The target is the very short patch repair endonuclease from bacteria.

Target sequence: MSDNLTPEQRSYCMSRIKGKDTSPEVRMRSALHRKGLRFRKHVKELPGKPDIVFSKARVVVFVDGDFWHGYRLPAWENKISDFWKEKISKNRERDAGNDRRLCEMGWTVIRLWQHEVRKDFENCIERVHAILKEKLDQ

Starting binder sequence: SHLTREEKYHAALDLIDMVNLLKKFFKEEFEPAIKKGEPLEKITRMYKGMVGALEAAIKAFKKLGLPDLAREVEKFLAKVNKKYEEFLAMQ

Predicted complex (target, then binder):
């Protein structure tokens, strides 16, 4: 029977599930670099070890996996075990604590979902860029 | 009731994201927990959690008409099962 997806969509899905394509956070870092924005990758001393750190603007960006950080998974609602519900709850509590600590240290925290980066990439880039401009203009 | 092609595409991407996060959990939490000698009960809970999610993903890909993607998840599930069996043999 014919494929439900276009050849391009199917090829991308296969590449992603085989681990042959770049992650959303890598794509995000590459796009920001091409815009000439300077940032540090993975700063050990900061709470949560943010994916992207803008030291001058004091902005950190996290790219959160939907499953791991508890975004709604309608396809999985009936299949999520108590183990995963407990794990996700603990991750959300840890995220909130890290956000509070980062804010207390004078950082602005941006959290983007992987699905947002995947589906609405340019909007994610513009959101980060707009916040950076605001912070640097102060 | 009826999914468009774009809805099926995004559902597939959501499933792939979950599977890839389970691969990360396997590498970064499950295998290290075994290496550190964590208790059988803890390792078994992690294993059952992964298997349940992977089996659900396989069923979902088949329902979407994407058996090639389901087969890729089956390959990873086999890897998870093998690692758990090796763990049990060491008990």
């Amino acid at each position: 029977m014919s494929d439900n997806l276009t050849p391009e969509q199917r090829s991308y899905c296969m590449s992603r599930i085989k681990g042959k394509d770049t992650s959303p956070e890598v794509r995000m870092r590459s796009a920001l670099h091409r815009k000439g924005l300077r940032f540090r990758k993975h700063v050990k001393e900061l709470p949560g070890k943010p994916d992207i750190v803008f030291s001058k603007a004091r902005v950190v960006v996290f790219v959160d996996g939907d499953f791991w950080h508890g975004y709604r998974l309608p396809a999985w609602e009936n299949k999520i075990s108590d183990f995963w519900k407990e794990k996700i709850s603990k991750n959300r509590e840890r995220d909130a604590g890290n956000d509070r600590r980062l804010c207390e240290m004078g950082w602005t925290v941006i959290r983007l979902w992987q699905h947002e980066v995947r589906k609405d990439f340019e909007n994610c880039i513009e959101r980060v860029h707009a916040i950076l401009k605001e912070k640097l203009d102060q | 009731s009826h999914l468009t092609r774009e809805e099926k595409y995004h559902a597939a991407l959501d499933l792939i994201d979950m599977v890839n996060l389970l691969k990360k959990f396997f590498k970064e939490e499950f295998e290290p927990a075994i290496k550190k000698g964590e208790p059988l009960e803890k390792i078994t809970r992690m294993y059952k959690g992964m298997v349940g999610a992977l089996e659900a993903a396989i069923k979902a890909f088949k329902k979407l008409g994407l058996p090639d993607l389901a087969r890729e998840v089956e390959k990873f599930l086999a890897k998870v099962n093998k690692k758990y069996e090796e763990f049990l043999a060491m008990q």

Every structure and every binding effect described here is inferred by computation; none of it is an experimental observation.

Q: Each mutant is built on the best design so far, which at this point is the starting design. L21 sits on helix 1 of the binder. What does the mutation L21A do?

A: Predicted binding is improved, so L21A is carried forward. In the model, the binder's L21 packs against the target's G65 and W68. The much smaller A21 touches F67 of the target instead, and the binder's M18 loses its contact with the target's W76. The new contacts are no richer than the old ones, so they don't explain the gain. One possible inference is that a small side chain simply fits better in this spot, close to the target's bulky aromatic residues.

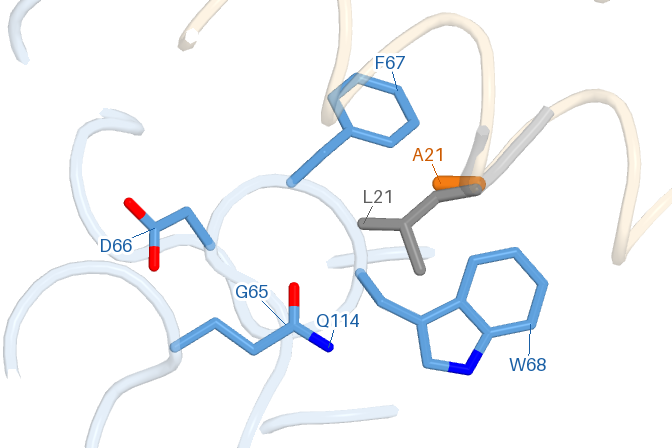
Close-up of L21A, with the old side chain in gray, the new one in orange and the target's residues, including G65, F67 and W68, in blue. Here and below, any dashes link polar atoms that lie close in one sampled model; the text counts only contacts that most of the models share.

Q: What if three binder residues change at once: Y9S and E29I on helix 1, and E72D on helix 3?

A: This mutant is predicted to bind more weakly, and the best design so far stays as it is. The binder's Y9 packs on the target's L5, Q9, Y12 and C13, while S9 has only marginal contact with L5 and Q9. E29 gives up its salt bridge with the target's K87, since I29 has no charge and finds no lasting partner. D72 still packs on the target's I17 but no longer reaches M14 or K18. Elsewhere, the binder's K8 loses L5, while V19 gains I17 and R45 gains F83. Losing a large aromatic ring and a charge pair plausibly hurts, but this mutant can't divide the blame among the three mutations.

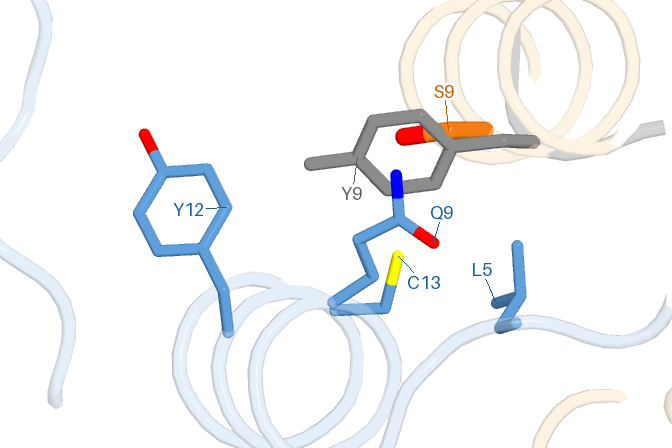
Close-up of Y9S beside the target's L5, Q9, Y12 and C13.

Q: F61 lies on helix 2 of the binder. How does the polar replacement F61Q fare?

A: Predicted binding is essentially unchanged, so the mutation is not kept. The binder's F61 packs on the target's I17, and Q61 has no steady contact with the target at all. Meanwhile the binder's V19 starts to pack on that same I17. A likely reading is that this nonpolar replacement contact makes up for the lost ring, so I17 stays covered.

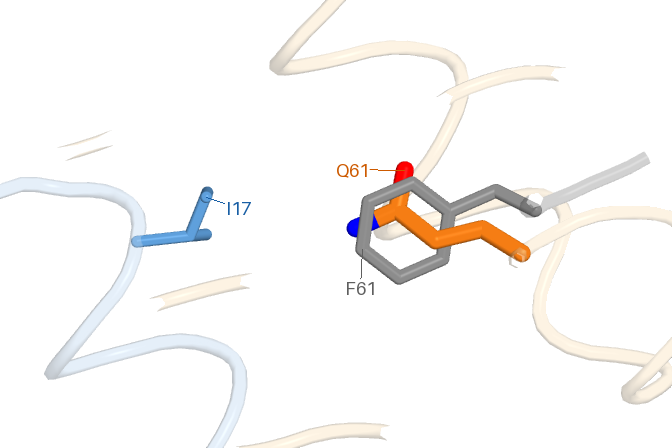
Close-up of F61Q near the target's I17.

Q: E6 is near the start of helix 1 in the binder. What follows from E6Q, which removes the charge but barely alters the size?

A: By the score, the mutant is level with the best design so far, which remains in place. The binder's E6 makes a hydrogen bond to the target's Q9, whereas Q6 only grazes that residue. The hydrogen bond therefore seems to contribute little to the prediction. Since Q9 is uncharged, it offers no full charge for the acid to pair with, which may be why the loss costs so little.

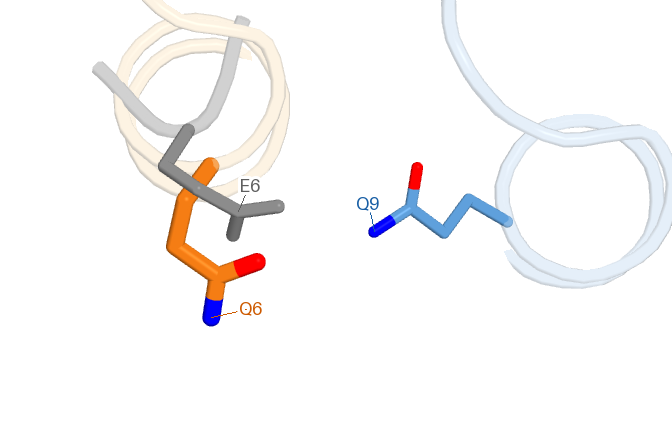
Close-up of E6Q beside the target's Q9.

Q: Two positions further along helix 1 is the binder's K8. What does K8Q change?

A: Almost nothing in the score: predicted binding is unchanged, and K8 stays. K8 hydrogen-bonds to the backbone of the target's D3 and packs on L5. Q8 gives up both and packs on the target's N4, while the neighboring R5 of the binder also lets go of L5. The contacts move around without a clear effect, perhaps because a neutral polar side chain suits the polar N4 well enough.

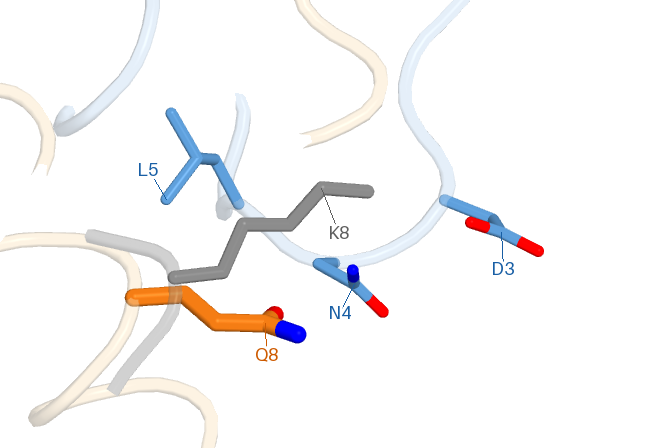
Close-up of K8Q near the target's D3, N4 and L5.

Q: Another triple mutant combines H10Q on helix 1 with D68W and V73L on helix 3. Where does it land?

A: It is about equal to the best design so far, which is retained. On the binder, Q10 keeps H10's packing on the target's K119 and adds a hydrogen bond to R118. W68 gives up D68's salt bridge with the target's R10 but spreads over L5, R10, C13 and M14. V73 has only a slight contact with I17, and L73 has none that lasts. The binder's L13 also loses C13, and L69 loses M14. Gains and losses may cancel here, with broad aromatic packing standing in for a charge pair, though the three mutations can't be judged separately.

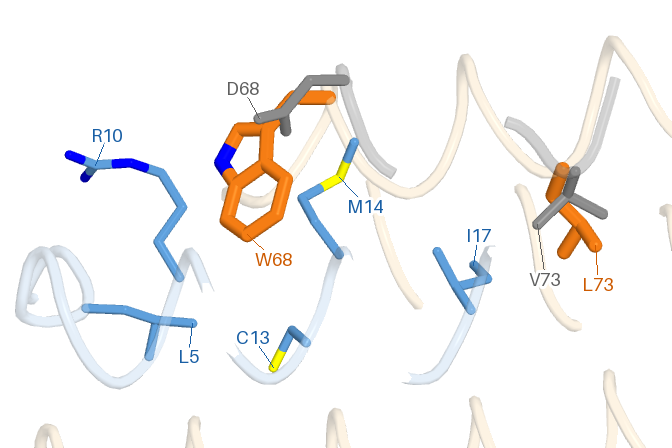
Close-up of D68W and V73L near the target's L5, R10, C13, M14 and I17.

Q: Now take E6S on helix 1, F61I on helix 2, and L66E in the loop that leads to helix 3. What does this combination do?

A: Predicted binding is again unchanged, and none of the three is carried forward. The binder's S6 loses the hydrogen bond to the target's Q9, and I61 loses the packing on I17. E66 still packs on the target's L5 and gains a salt bridge with R10, as expected when an acid comes near an arginine. Around them, the binder's V19 picks up I17 and L22 picks up F67, while R5 and K8 both lose L5. The new charge pair may offset some of the losses, but the mutant doesn't show how much.

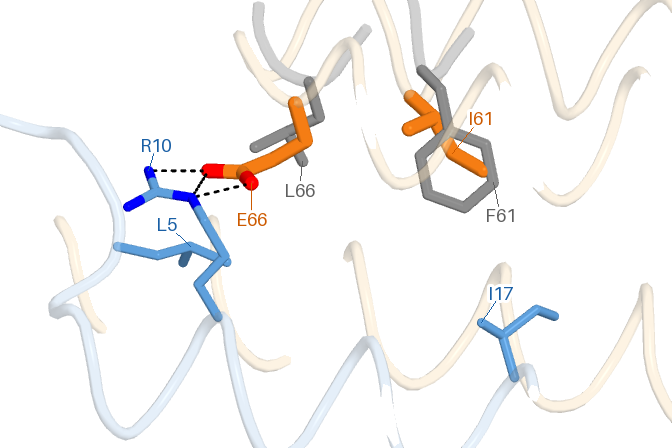
Close-up of L66E and F61I near the target's L5, R10 and I17.

Q: What happens when A21M on helix 1, M46V on helix 2 and D68E on helix 3 are combined?

A: The mutant is inferior by the score, so the best design so far stands. The contacts don't explain this. The binder's M21 trades the target's F67 for W68, V46 packs more firmly on F83 than M46 does, and E68 keeps D68's salt bridge with R10 and its contact with M14. One suspicion is that M21 is too bulky, since a small residue at this position came with a gain earlier, but the mutant doesn't isolate it.

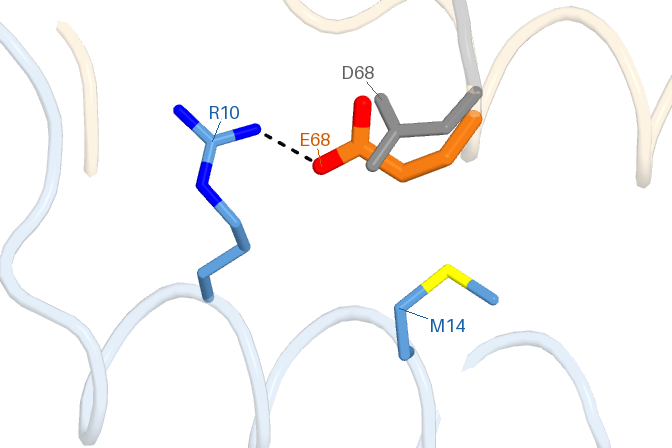
Close-up of D68E beside the target's R10 and M14.

Q: H10 is on helix 1 of the binder. What does the acidic replacement H10E do?

A: Predicted binding is improved, and H10E joins the best design so far. The binder's H10 packs on the target's K119, while E10 forms a salt bridge with the target's R118. In addition, the binder's K24 comes to pack on W68. The likely reason is charge: this part of the target carries two basic residues, R118 and K119, and an acid suits them. The neutral Q10, tried earlier in company, came with no gain.

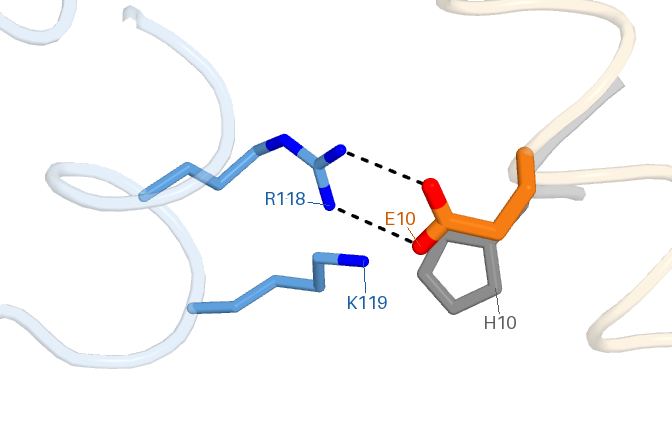
Close-up of H10E beside the target's R118 and K119.

Q: V19, also on helix 1, has only a light touch on the target's I17. Does V19L, a slightly larger nonpolar residue, alter the prediction?

A: Not noticeably; predicted binding stays the same and V19 is kept. The binder's L19 does pack properly on I17. At the same time, the binder's F61 loses its own contact with I17, D68 loses M14, and E72 loses K18. The extra bulk seems to win one nonpolar contact at the expense of others.

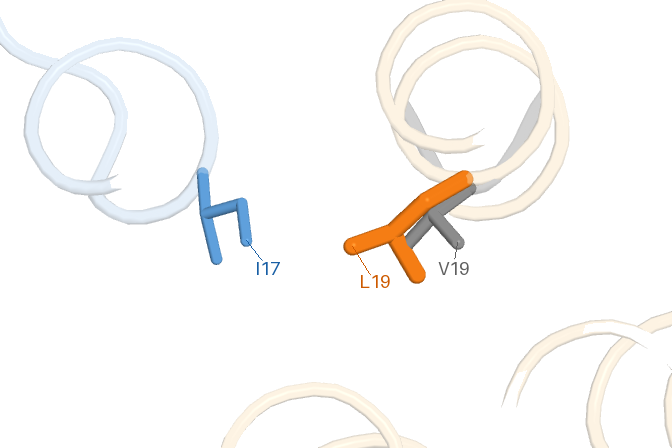
Close-up of V19L near the target's I17.

Q: R45 is on helix 2 of the binder. What does R45K do, given that the positive charge is preserved?

A: The two designs score alike, and R45 remains. The binder's R45 packs on the target's F83 and forms a salt bridge with E86. K45 keeps the packing but not the salt bridge. That charge pair therefore appears to count for little in the prediction, while the contact with F83 survives in both versions.

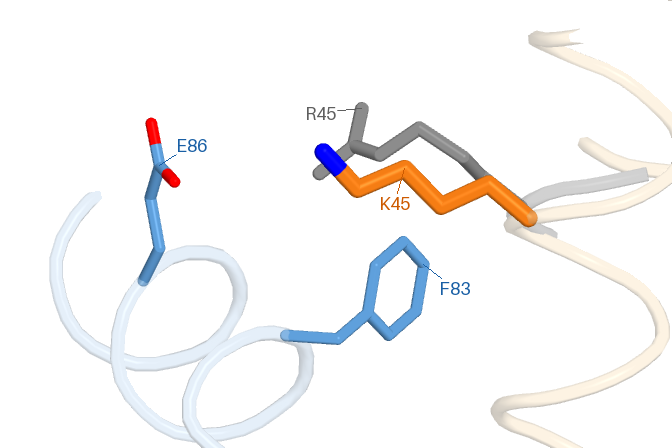
Close-up of R45K beside the target's F83 and E86.

Q: Back on helix 1, what does Y9T do when it is made alone?

A: It is predicted to bind more weakly, so Y9 stays. The binder's Y9 packs on the target's L5, Q9 and C13. T9 holds on to Q9, and even gains a hydrogen bond to it, but loses L5 and C13. Nearby, the binder's R5 loses N4 and E6 loses its hydrogen bond to Q9. The inference is that one small polar contact can't replace the broad surface of an aromatic ring, which also fits the poor showing of the mutant containing Y9S.

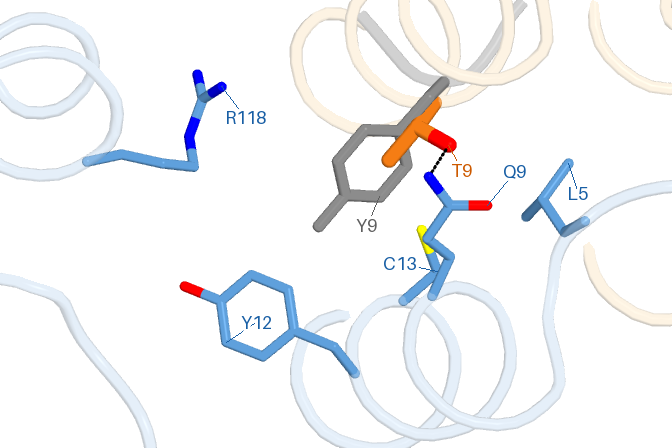
Close-up of Y9T among the target's L5, Q9, Y12, C13 and R118.

Q: Consider A53I and F61H on helix 2 together with L69V on helix 3. How does this mutant compare?

A: Predicted binding is reduced, and all three mutations are dropped. Two of the direct changes look harmless: the binder's I53 gains packing on the target's F67 and W84, and V69 keeps L69's contacts with C13, M14 and I17. H61 loses I17, yet other replacements at that position left the prediction level. The notable loss is at the binder's D17, which no longer touches G65 or hydrogen-bonds to the backbone of the target's D66 and F67. R5, E10 and D14 of the binder gain contacts with D3, K119 and R118. The disturbance around D17 may matter, but its cause can't be pinned on any one mutation.

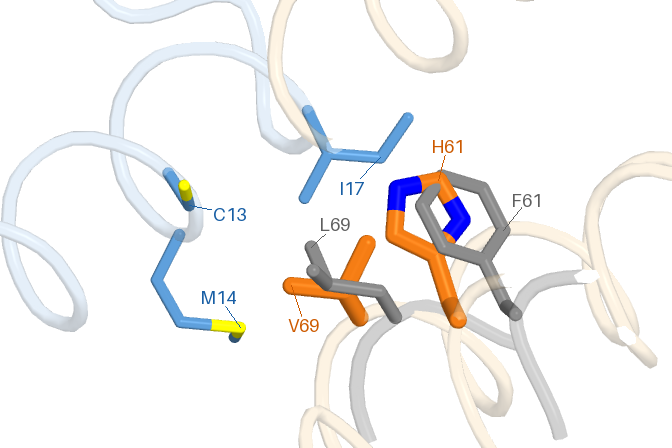
Close-up of L69V and F61H near the target's C13, M14 and I17.

Q: I16 is on the stretch of helix 1 that faces the target. What does trimming it with I16A do?

A: Predicted binding falls by a large margin, and I16 is retained. The binder's I16 packs on the target's C13, R16 and I17, but A16 reaches only I17. The binder's D17 again loses G65 and its hydrogen bonds to the backbone of D66 and F67. New salt bridges appear, from D14 to R72 and R118 and from D17 to R16, yet they don't rescue the score. The simplest inference is that alanine is too small to fill the space that isoleucine occupies.

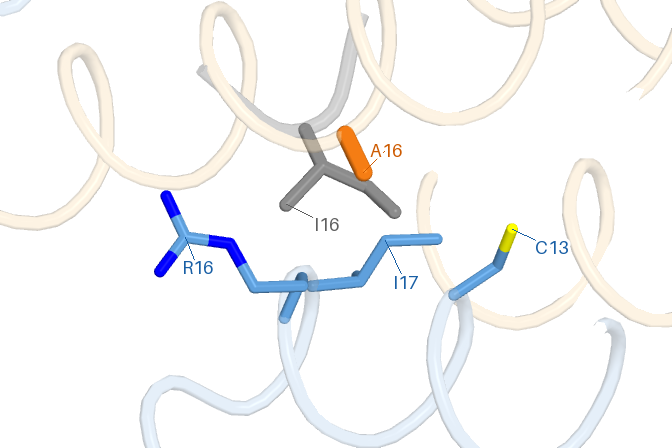
Close-up of I16A near the target's C13, R16 and I17.

Q: What comes of joining M18K on helix 1, G49A on helix 2 and D68E on helix 3?

A: This mutant is superior by the score, and all three mutations are carried forward. The binder's K18 packs on the target's F67, just as M18 does. A49 keeps the hydrogen bond from its own backbone to W84, and its added methyl group packs on F83 and W84. E68 retains the salt bridge with R10 and the contact with M14. The binder's E29 also packs on K87, and M50 on W84. The extra nonpolar contact at A49 is a reasonable candidate for the gain, but the three mutations were not separated.

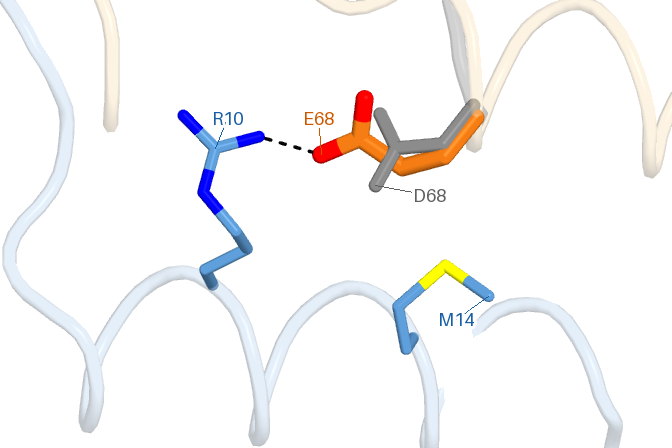
Close-up of D68E beside the target's R10 and M14.

Q: E72 is on helix 3 of the binder. What does E72D do, with the same charge on a shorter side chain?

A: Predicted binding is unchanged, and E72 stays. The binder's E72 packs on the target's M14, I17 and K18, while the shorter D72 reaches only I17. The binder's R5 also loses N4, and E29 loses its packing on K87. These losses seem to weigh little, perhaps because the contact with I17 remains.

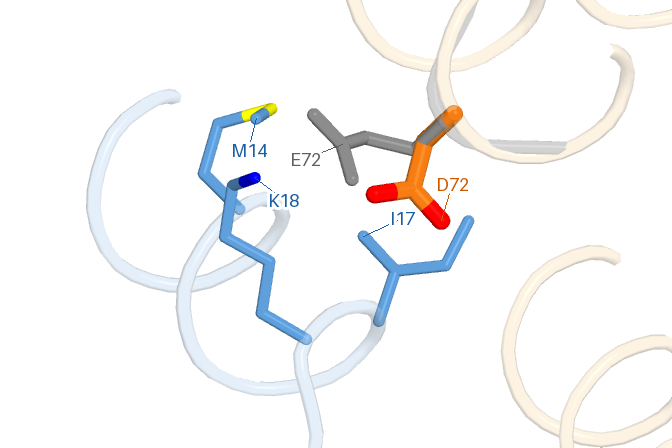
Close-up of E72D near the target's M14, I17 and K18.

The overall best is therefore the mutant that brought in M18K, G49A and D68E, on top of L21A and H10E. It is predicted to bind far more tightly than the starting design.

Final binder sequence: SHLTREEKYEAALDLIDKVNALKKFFKEEFEPAIKKGEPLEKITRMYKAMVGALEAAIKAFKKLGLPELAREVEKFLAKVNKKYEEFLAMQ

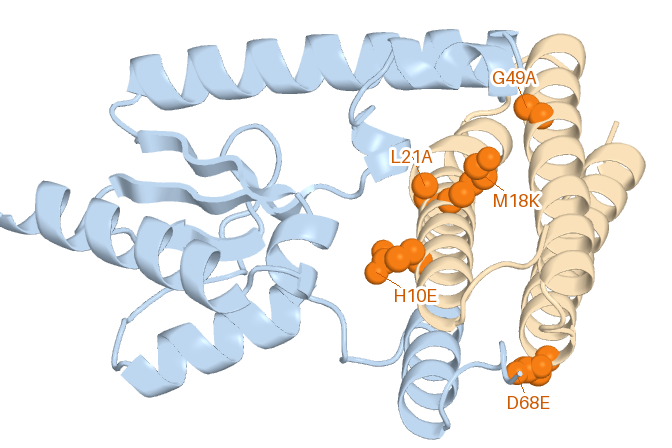
The whole final complex, with the target in pale blue, the binder in pale orange and the side chains that differ from the start shown as orange spheres.

Q: What does this target want from a binder?

A: The predictions favor a first helix that carries most of the interface. At binder position 16 they favor a full-sized nonpolar side chain against the target's C13, R16 and I17; cutting it to alanine is the costliest change seen. At position 9 they favor an aromatic ring over L5, Q9, Y12 and C13, and small polar residues are best avoided there. Position 10 suits an acid, facing the basic R118 and K119. Position 21 favors alanine over leucine; methionine there is suspect, though it was tried only in company.

On helix 2, alanine at position 49 looks promising against F83 and W84, but its share of the gain is unproven. On helix 3, an acid at position 68 can pair with R10. Glutamate there appears in both a better and a worse combination, so it guarantees nothing by itself.

Other positions are more forgiving. Single changes at 6, 8, 19, 45, 61 and 72 leave the prediction about level, even when a hydrogen bond or salt bridge disappears. The predictions thus favor protecting the packing at 9 and 16 first, matching charge where the target is basic, and not counting on a new polar contact to repay lost nonpolar surface.